User: The target is the helicase C-terminal domain protein from Lactobacillus: MIKQIKQILDMKKPLLIFVPRIKELPAYEEYISSIFKASKIVSVYAGDKDRQAKVASFRKREIDILLTTTILERGVTFKHVQVIVIAADDPIYNTPSLVQIAGRVGRSADDRDGLVLFCYHKYTKSIREAMRQIRMMNR

The starting nanobody, numbered sequentially, is: QVQLQESGGGLVQAGGSLRLSCAASGNPDDTLLVGWYRQAPGKEREFVAAILFSYLTNYADSVKGRFTISRDNAKNTVYLQMNSLKPEDTAVYYCASGGRKYWGQGTQVTVSS

Predicted structure:
């Protein structure tokens, strides 16, 4: 995980990290910030009063890493965004949610190698099926 | 609310080892990330190591390869195993949690040459 985050930041691409639970978000934010001290790191959740402003700042590349528990607003695109899902084996994630999260990766004709990384310790049926569907969509 | 209690400090010769403990009680949401910090006389408090849950770790460059942070979730206790100790490791060691809102009282580590 940390190695992939460093690679994305070295390429100067925006990074979207999904965290399964709101109560864990401050701890993940502090942990990642303590490692990547030079990076602008912000967290957002569904009930966040500053959600729209944080998302806008991320789209403008004013934020390097956006941590979120939620799939952001539909119709909002993030050019060149790379995606990491922490604890993708958490029961809160199912196949539809993982596929929807993976669809947030910013791909274009000049950046077809956008990263979607699922971090887990158990390879669940939901992860397997999500990866199968994502591969079918990319054909 | 969280209470943190350090233990395991003492006097040790250079090259020796010590194991510090940070016992945490209170709201578990505020003890997910626990960090160790140290302060030598006349110096600013500096980061040593941190652990998120039981497996995501981070170390200051000065202690990498010598110190190991770990957690026993059943006891809600974080450990700092300090090996190959040097006189420059002499400091009061503190644990912190909840975005460094909660601090223990500290434990003295003294490394003699």
């Amino acid at each position: 995980m940390i190695k992939q985050i460093k690679q994305i930041l070295d390429m100067k691409k925006p990074l979207l990290i999904f965290v399964p639970r709101i109560k864990e978000l401050p701890a993940y934010e502090e942990y990642i910030s303590s490692i990547f001290k030079a990076s602008k790191i912000v967290s957002v959740y569904a009930g966040d009063k500053d959600r729209q402003a944080k998302v806008a700042s991320f789209r403008k590349r004013e934020i390097d890493i956006l941590l979120t528990t939620t799939i952001l607003e539909r119709g909002v695109t993030f050019k060149h965004v790379q995606v990491i899902v922490i604890a993708a084996d958490d029961p809160i994630y199912n196949t539809p949610s993982l596929v929807q999260i993976a669809g947030r990766v910013g791909r274009s004709a000049d950046d077809r190698d956008g990263l979607v990384l699922f971090c887990y310790h158990k390879y669940t049926k939901s992860i397997r099926e999500a990866m199968r569907q994502i591969r079918m969509m990319n054909r | 609310q969280v209470q943190l209690q350090e233990s395991g400090g003492g006097l040790v010769q250079a090259g020796g080892s010590l194991r510090l403990s940070c016992a945490a009680s209170g709201n578990p949401d505020d003890t997910l990330l626990v960090g160790w910090y140290r302060q030598a006389p006349g110096k600013e408090r500096e980061f040593v190591a941190a652990i998120l849950f039981s497996y995501l770790t981070n170390y200051a460059d000065s202690v990498k390869g010598r110190f190991t942070i770990s957690r026993d979730n059943a006891k809600n206790t974080v450990y700092l195993q300090m090996n190959s100790l040097k006189p420059e490791d002499t400091a009061v060691y503190y644990c912190a949690s909840g975005g460094r809102k909660y601090w223990g009282q500290g434990t003295q580590v003294t490394v003699s040459s």

Model: All structures and binding outcomes here are computed predictions, not measurements.

User: What happens with binder substitutions L to Y at position 33, T to Y at 57 and G to K at 99?

Model: Predicted affinity rises, making this the reference, the design to build on. Y33 keeps leucine's contacts with target E30 and Y31, reaches A27 and hydrogen-bonds to S34. K99 adds packing and a salt bridge to target E29, plausibly suiting this acidic patch. Position 57 keeps its backbone hydrogen bond to target Y31. No substitution earns sole credit.

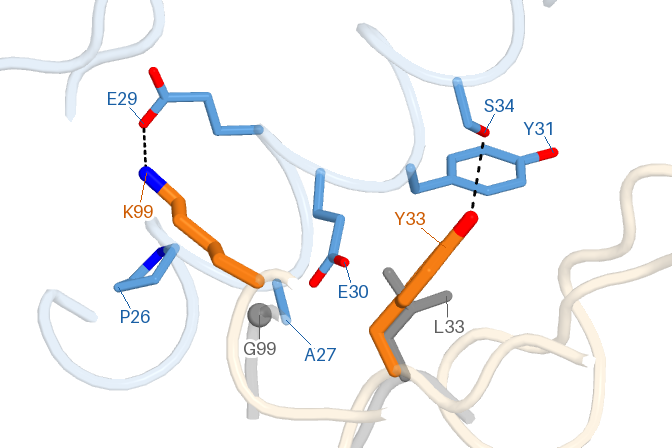
Substitutions to Y33 and K99 (old side chains gray, new orange) beside target E29, E30 and S34 (blue). Each close-up shows one of several predicted models, with close polar atoms joined by dashes; the text goes by what most predictions agree on, which may be fewer bonds.

User: What about Y to D at position 33, Y to R at 55 and L to H at 56?

Model: This step is predicted to be severely damaging, with no reliable binding arrangement. Binder Y33 and L56 both rest against target Y31, and Y55 against target H121, so more polar replacements may suit those rings poorly.

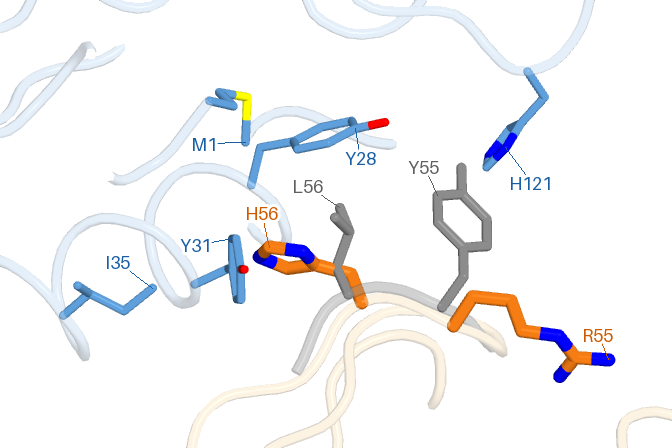
Substitutions to R55 and H56, overlaid on the reference pose near target Y31 and H121.

User: And L to W at position 32, L to Q at 52 and G to M at 98?

Model: Computed binding goes down sharply, and the binder's placement is uncertain. Glutamine may poorly replace leucine against target A27, Y28 and Y31, while tryptophan could crowd target E24.

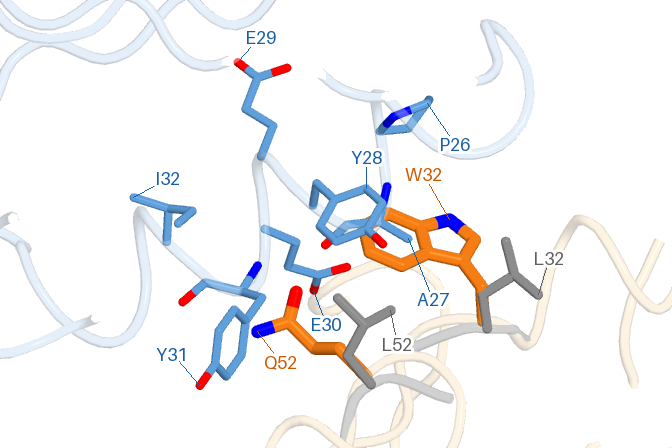
Substitutions to W32 and Q52, overlaid on the reference pose near target A27, Y28 and Y31.

User: How do L to S at position 56, N to V at 58 and R to Q at 100 fare?

Model: They are expected to reduce affinity. S56 still touches target Y31, and Q100 gains a backbone hydrogen bond to target E30. However, V58 trades asparagine's hydrogen bonds to target S34 for extra packing, possibly a poor exchange.

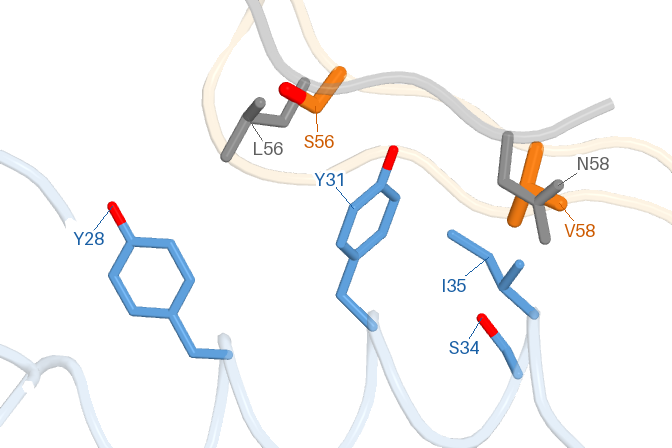
Substitutions to V58 and S56 beside target Y31, S34 and I35.

User: Consider L to Y at position 32, F to V at 53 and N to S at 58.

Model: Predicted affinity falls steeply, without a dependable complex. The shorter side chains may lose phenylalanine's reach to target E24 and Y28, and asparagine's to S34.

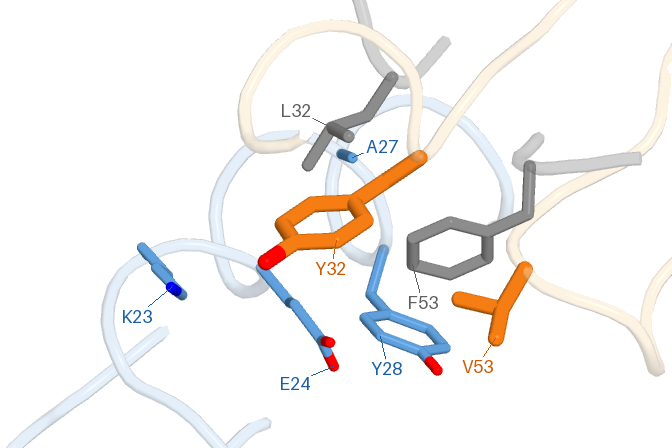
Substitutions to Y32 and V53 beside target E24, A27 and Y28.

User: What of F to H at position 53, G to A at 98 and R to K at 100?

Model: These are predicted to strengthen binding, and all join the reference. H53 replaces packing with hydrogen bonds to target E24 and Y28. A98 and K100, like their predecessors, only graze target E30, though either could contribute.

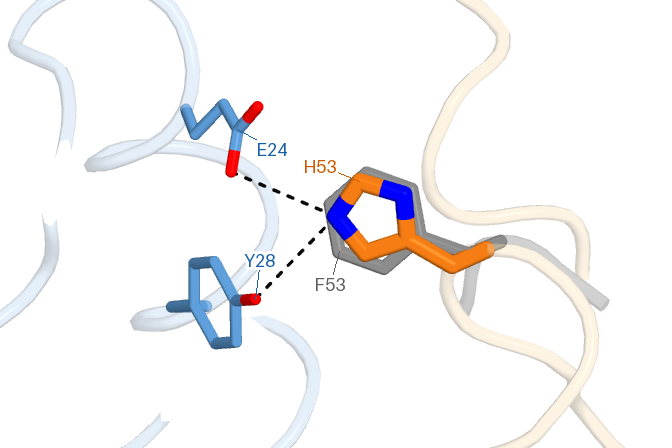
Substitution to H53 beside target E24 and Y28.

User: And Y to W at position 33, Y to N at 55 and Y to F at 57?

Model: Computed binding goes down. W33 keeps the packing but loses the hydrogen bond to target S34, and N55 leaves target H121. Hydrogen bonds from binder positions 53 and 57 to target Y28 and Y31 also disappear, perhaps outweighing a new one from binder S54.

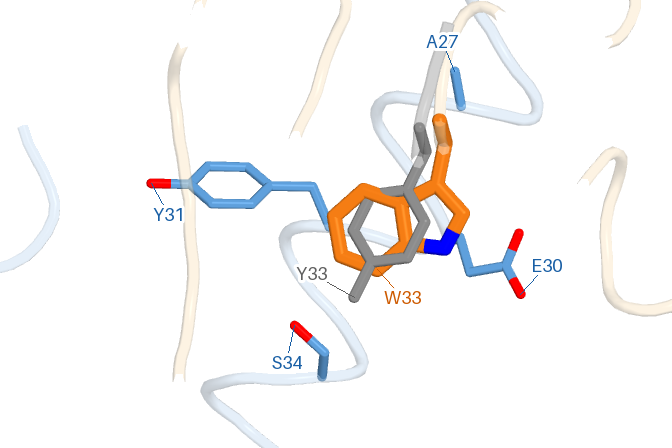
Substitution to W33 beside target A27, E30, Y31 and S34.

User: What about L to N at position 56, A to N at 98 and K to R at 99?

Model: The step is predicted to weaken binding. Contacts at 56 and 98 change little, but R99 loses the salt bridge to target E29, suggesting that geometry matters alongside charge.

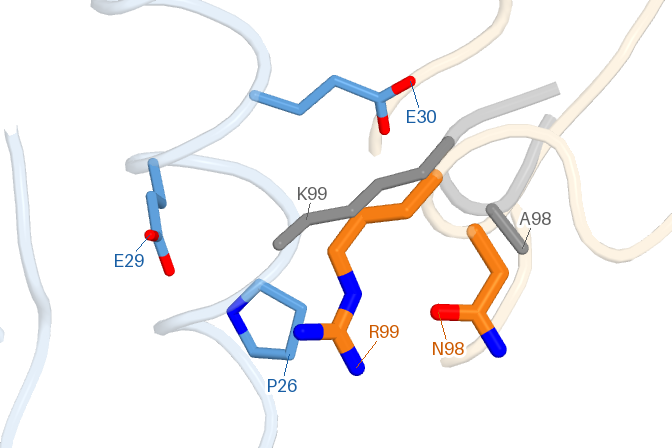
Substitutions to R99 and N98 beside target P26, E29 and E30.

User: How about H to F at position 53, S to N at 54 and Y to G at 55?

Model: This combination is expected to enhance affinity and becomes the reference. F53 again lies against target E24 and Y28, while N54 hydrogen-bonds to that tyrosine, where serine had no stable contact. Having both interactions may outweigh losing position 55's contact with target H121 and binder Y33's bond to target S34.

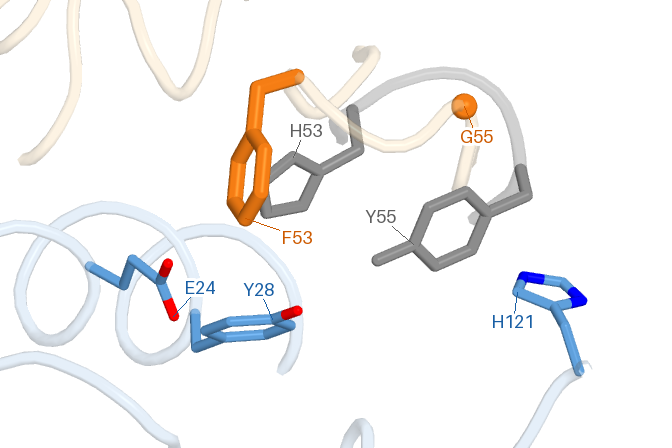
Substitutions to F53 and G55 with target E24, Y28 and H121.

User: Consider D to E at position 29, F to K at 53 and L to V at 56.

Model: Predicted affinity falls sharply. Binder E29 preserves the salt bridge to target K23, and V56 still meets target Y31. K53 makes no lasting contact, so lost ring packing is the likeliest cause.

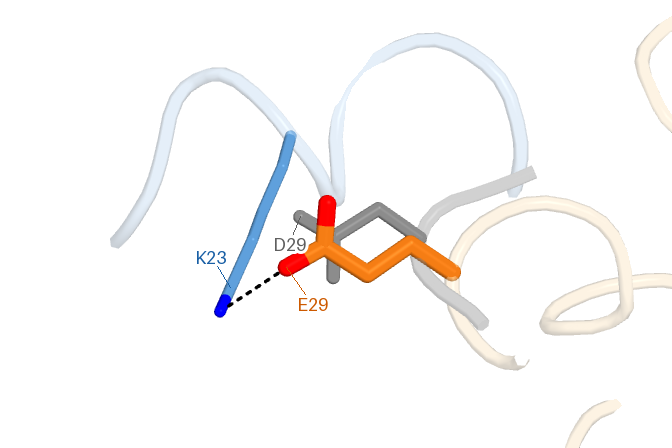
Substitution to binder E29 beside target K23.

User: And Y to P at position 33, L to Y at 56 and K to R at 100?

Model: They are predicted to be very damaging, leaving no trustworthy placement. Proline removes a ring that contacts target A27, E30 and Y31 and may distort the loop, while Y56 could crowd the same surface.

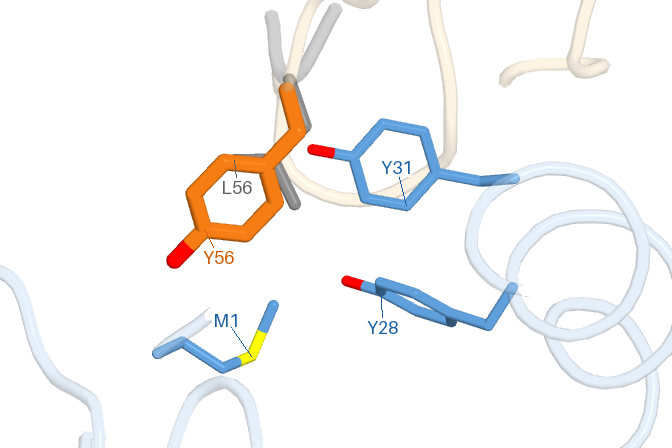
Substitution to Y56, overlaid on the reference pose near target Y28 and Y31.

User: What of L to K at position 52, F to H at 53 and N to I at 58?

Model: Computed binding goes far down, and no convincing complex emerges. H53 appears in an earlier reference, so suspicion falls more on placing a charge against target Y28 and Y31 and removing asparagine's bonds to S34.

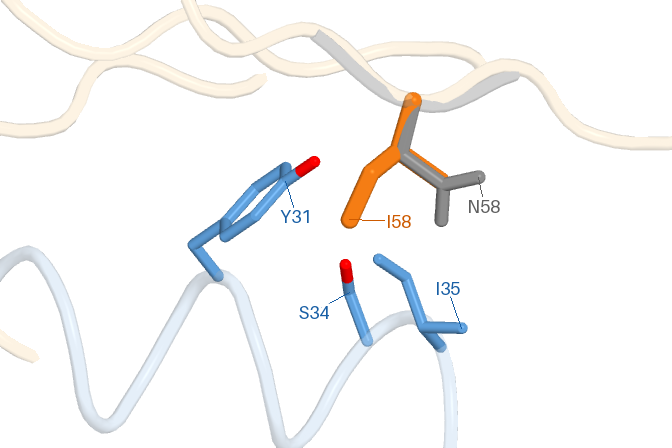
Substitution to I58, overlaid on the reference pose near target S34 and I35.

User: How do D to G at position 29, A to L at 98 and K to M at 100 fare?

Model: They are expected to reduce affinity. L98 adds packing against target E30, but the reference's salt bridges from D29 to target K23 and from K100 to target E30 vanish. Binder L32 and L52 also lose contacts, and the added bulk apparently cannot compensate.

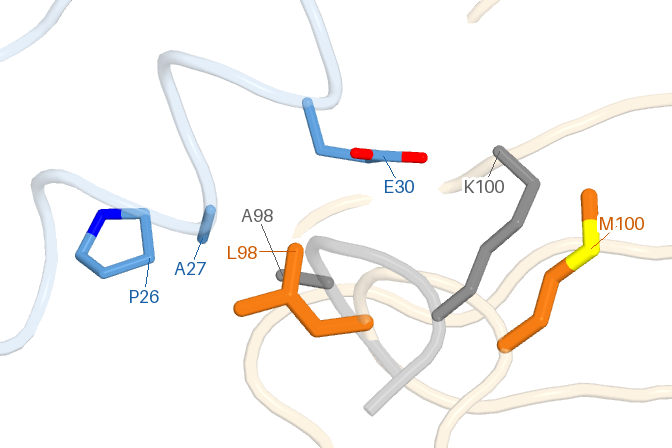
Substitutions to L98 and M100 beside target P26 and E30.

User: And L to I at position 32, Y to F at 33 and L to I at 56?

Model: These are predicted to weaken binding greatly. All three retain their packing partners, I32 adds target A27, and packing shifts around binder A98 and K99. The contacts do not explain so large a drop.

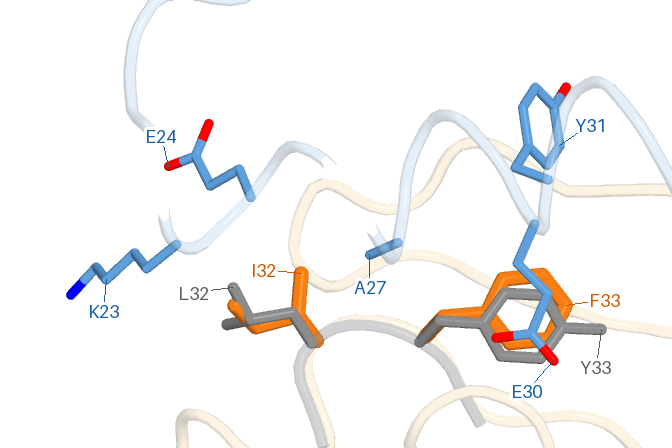
Substitutions to F33 and I32 beside target K23, A27 and Y31.

User: What about Y to R at position 33, F to M at 53 and Y to A at 57?

Model: Predicted affinity falls heavily, with the binding arrangement unresolved. Three aromatic rings go at once, and flexible replacements at 33 and 53 may fit poorly against target Y31 and Y28.

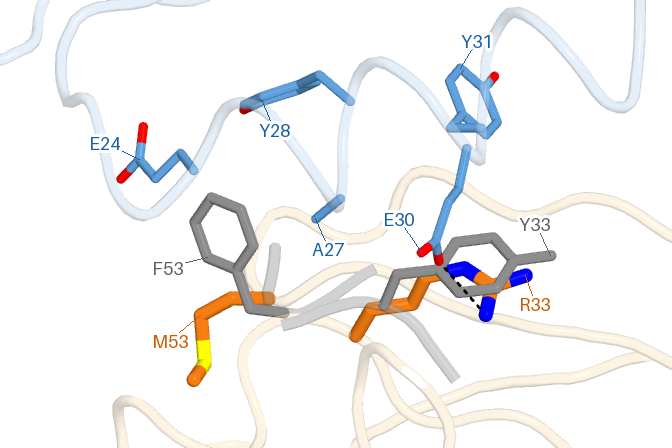
Substitutions to R33 and M53 beside target Y28, E30 and Y31.

User: Consider L to Y at position 52, F to L at 53 and K to P at 99.

Model: The step is predicted to be highly damaging, and the binder cannot be placed reliably. Tyrosine may overfill leucine's site by target A27, Y28 and Y31, and proline cannot form lysine's salt bridge to target E29.

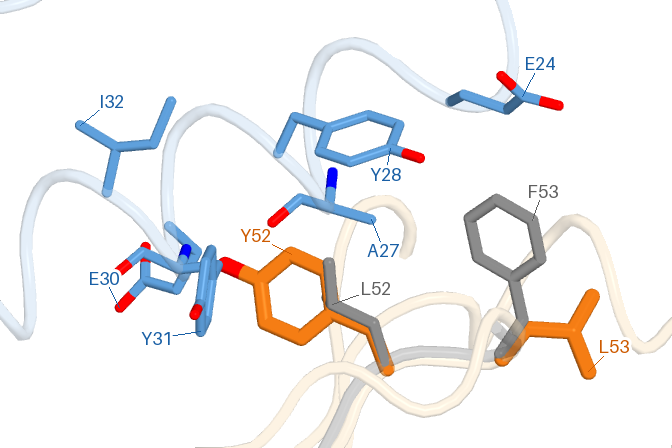
Substitutions to Y52 and L53, overlaid on the reference pose near target A27, Y28 and Y31.

User: How about Y to F at position 33, N to K at 58 and K to L at 99?

Model: Computed binding goes down steeply. F33 packs as tyrosine does, but K58 loses the hydrogen bonds to target S34, and L99 the salt bridge to target E29. These losses probably matter, although both variants carrying F33 fare badly.

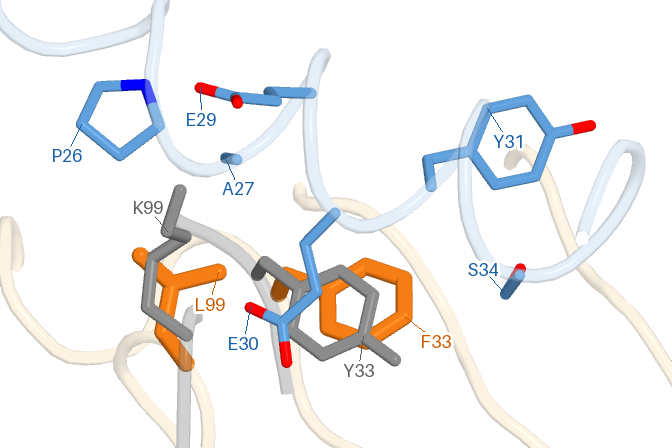
Substitutions to F33 and L99 beside target E29, E30 and Y31.

User: And D to F at position 29, F to V at 53 and A to I at 98?

Model: They are expected to reduce affinity greatly. F29 touches target K23 without pairing with its charge, V53 loses target E24 and Y28, and K99 loses its backbone hydrogen bond to target E30. I98's added contact with target A27 seems insufficient to offset this.

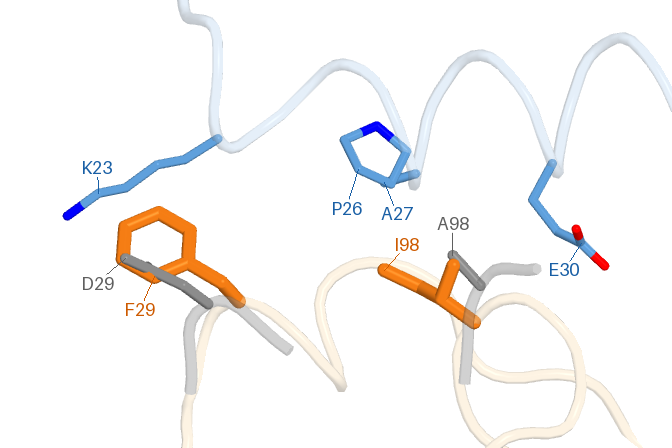
Substitutions to I98 and F29 beside target K23, P26 and A27.

User: Which design is best overall, and what does this target want?

Model: The reference from the ninth step leads, with predicted binding far stronger than the start: QVQLQESGGGLVQAGGSLRLSCAASGNPDDTLYVGWYRQAPGKEREFVAAILFNGLYNYADSVKGRFTISRDNAKNTVYLQMNSLKPEDTAVYYCASAKKKYWGQGTQVTVSS

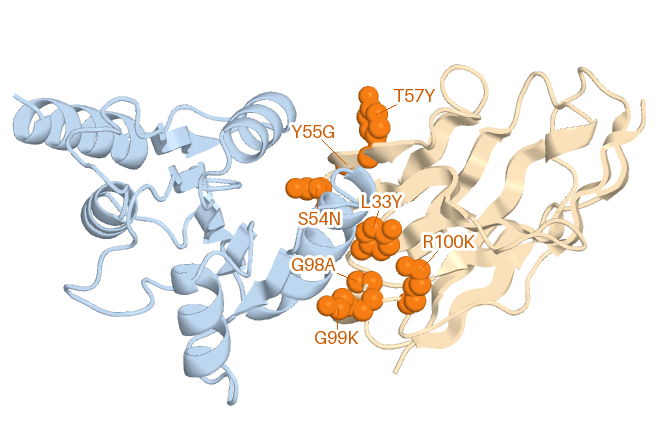
The final complex, with the target pale blue, the binder pale orange and side chains differing from the start as orange spheres.

It carries Y33, N54, G55, Y57, A98, K99 and K100 as changes. Because substitutions come in groups, individual preferences remain inferences.

The predictions favor aromatic Y33 and F53 with leucines at 32, 52 and 56, covering the target's helical face around E24, A27, Y28 and Y31. Histidine also appears workable at 53. Around this core, they favor hydrogen bonds from N54 to target Y28 and from N58 to target S34, plus the backbone bond between Y57 and target Y31. They also favor a small residue at 98 and complementary charges: binder D29, K99 and K100 opposite target K23, E29 and E30, respectively.

They disfavor combinations that put charges in the core, remove its rings, replace its leucines even with similar residues, or trade salt bridges and hydrogen bonds for nonpolar bulk.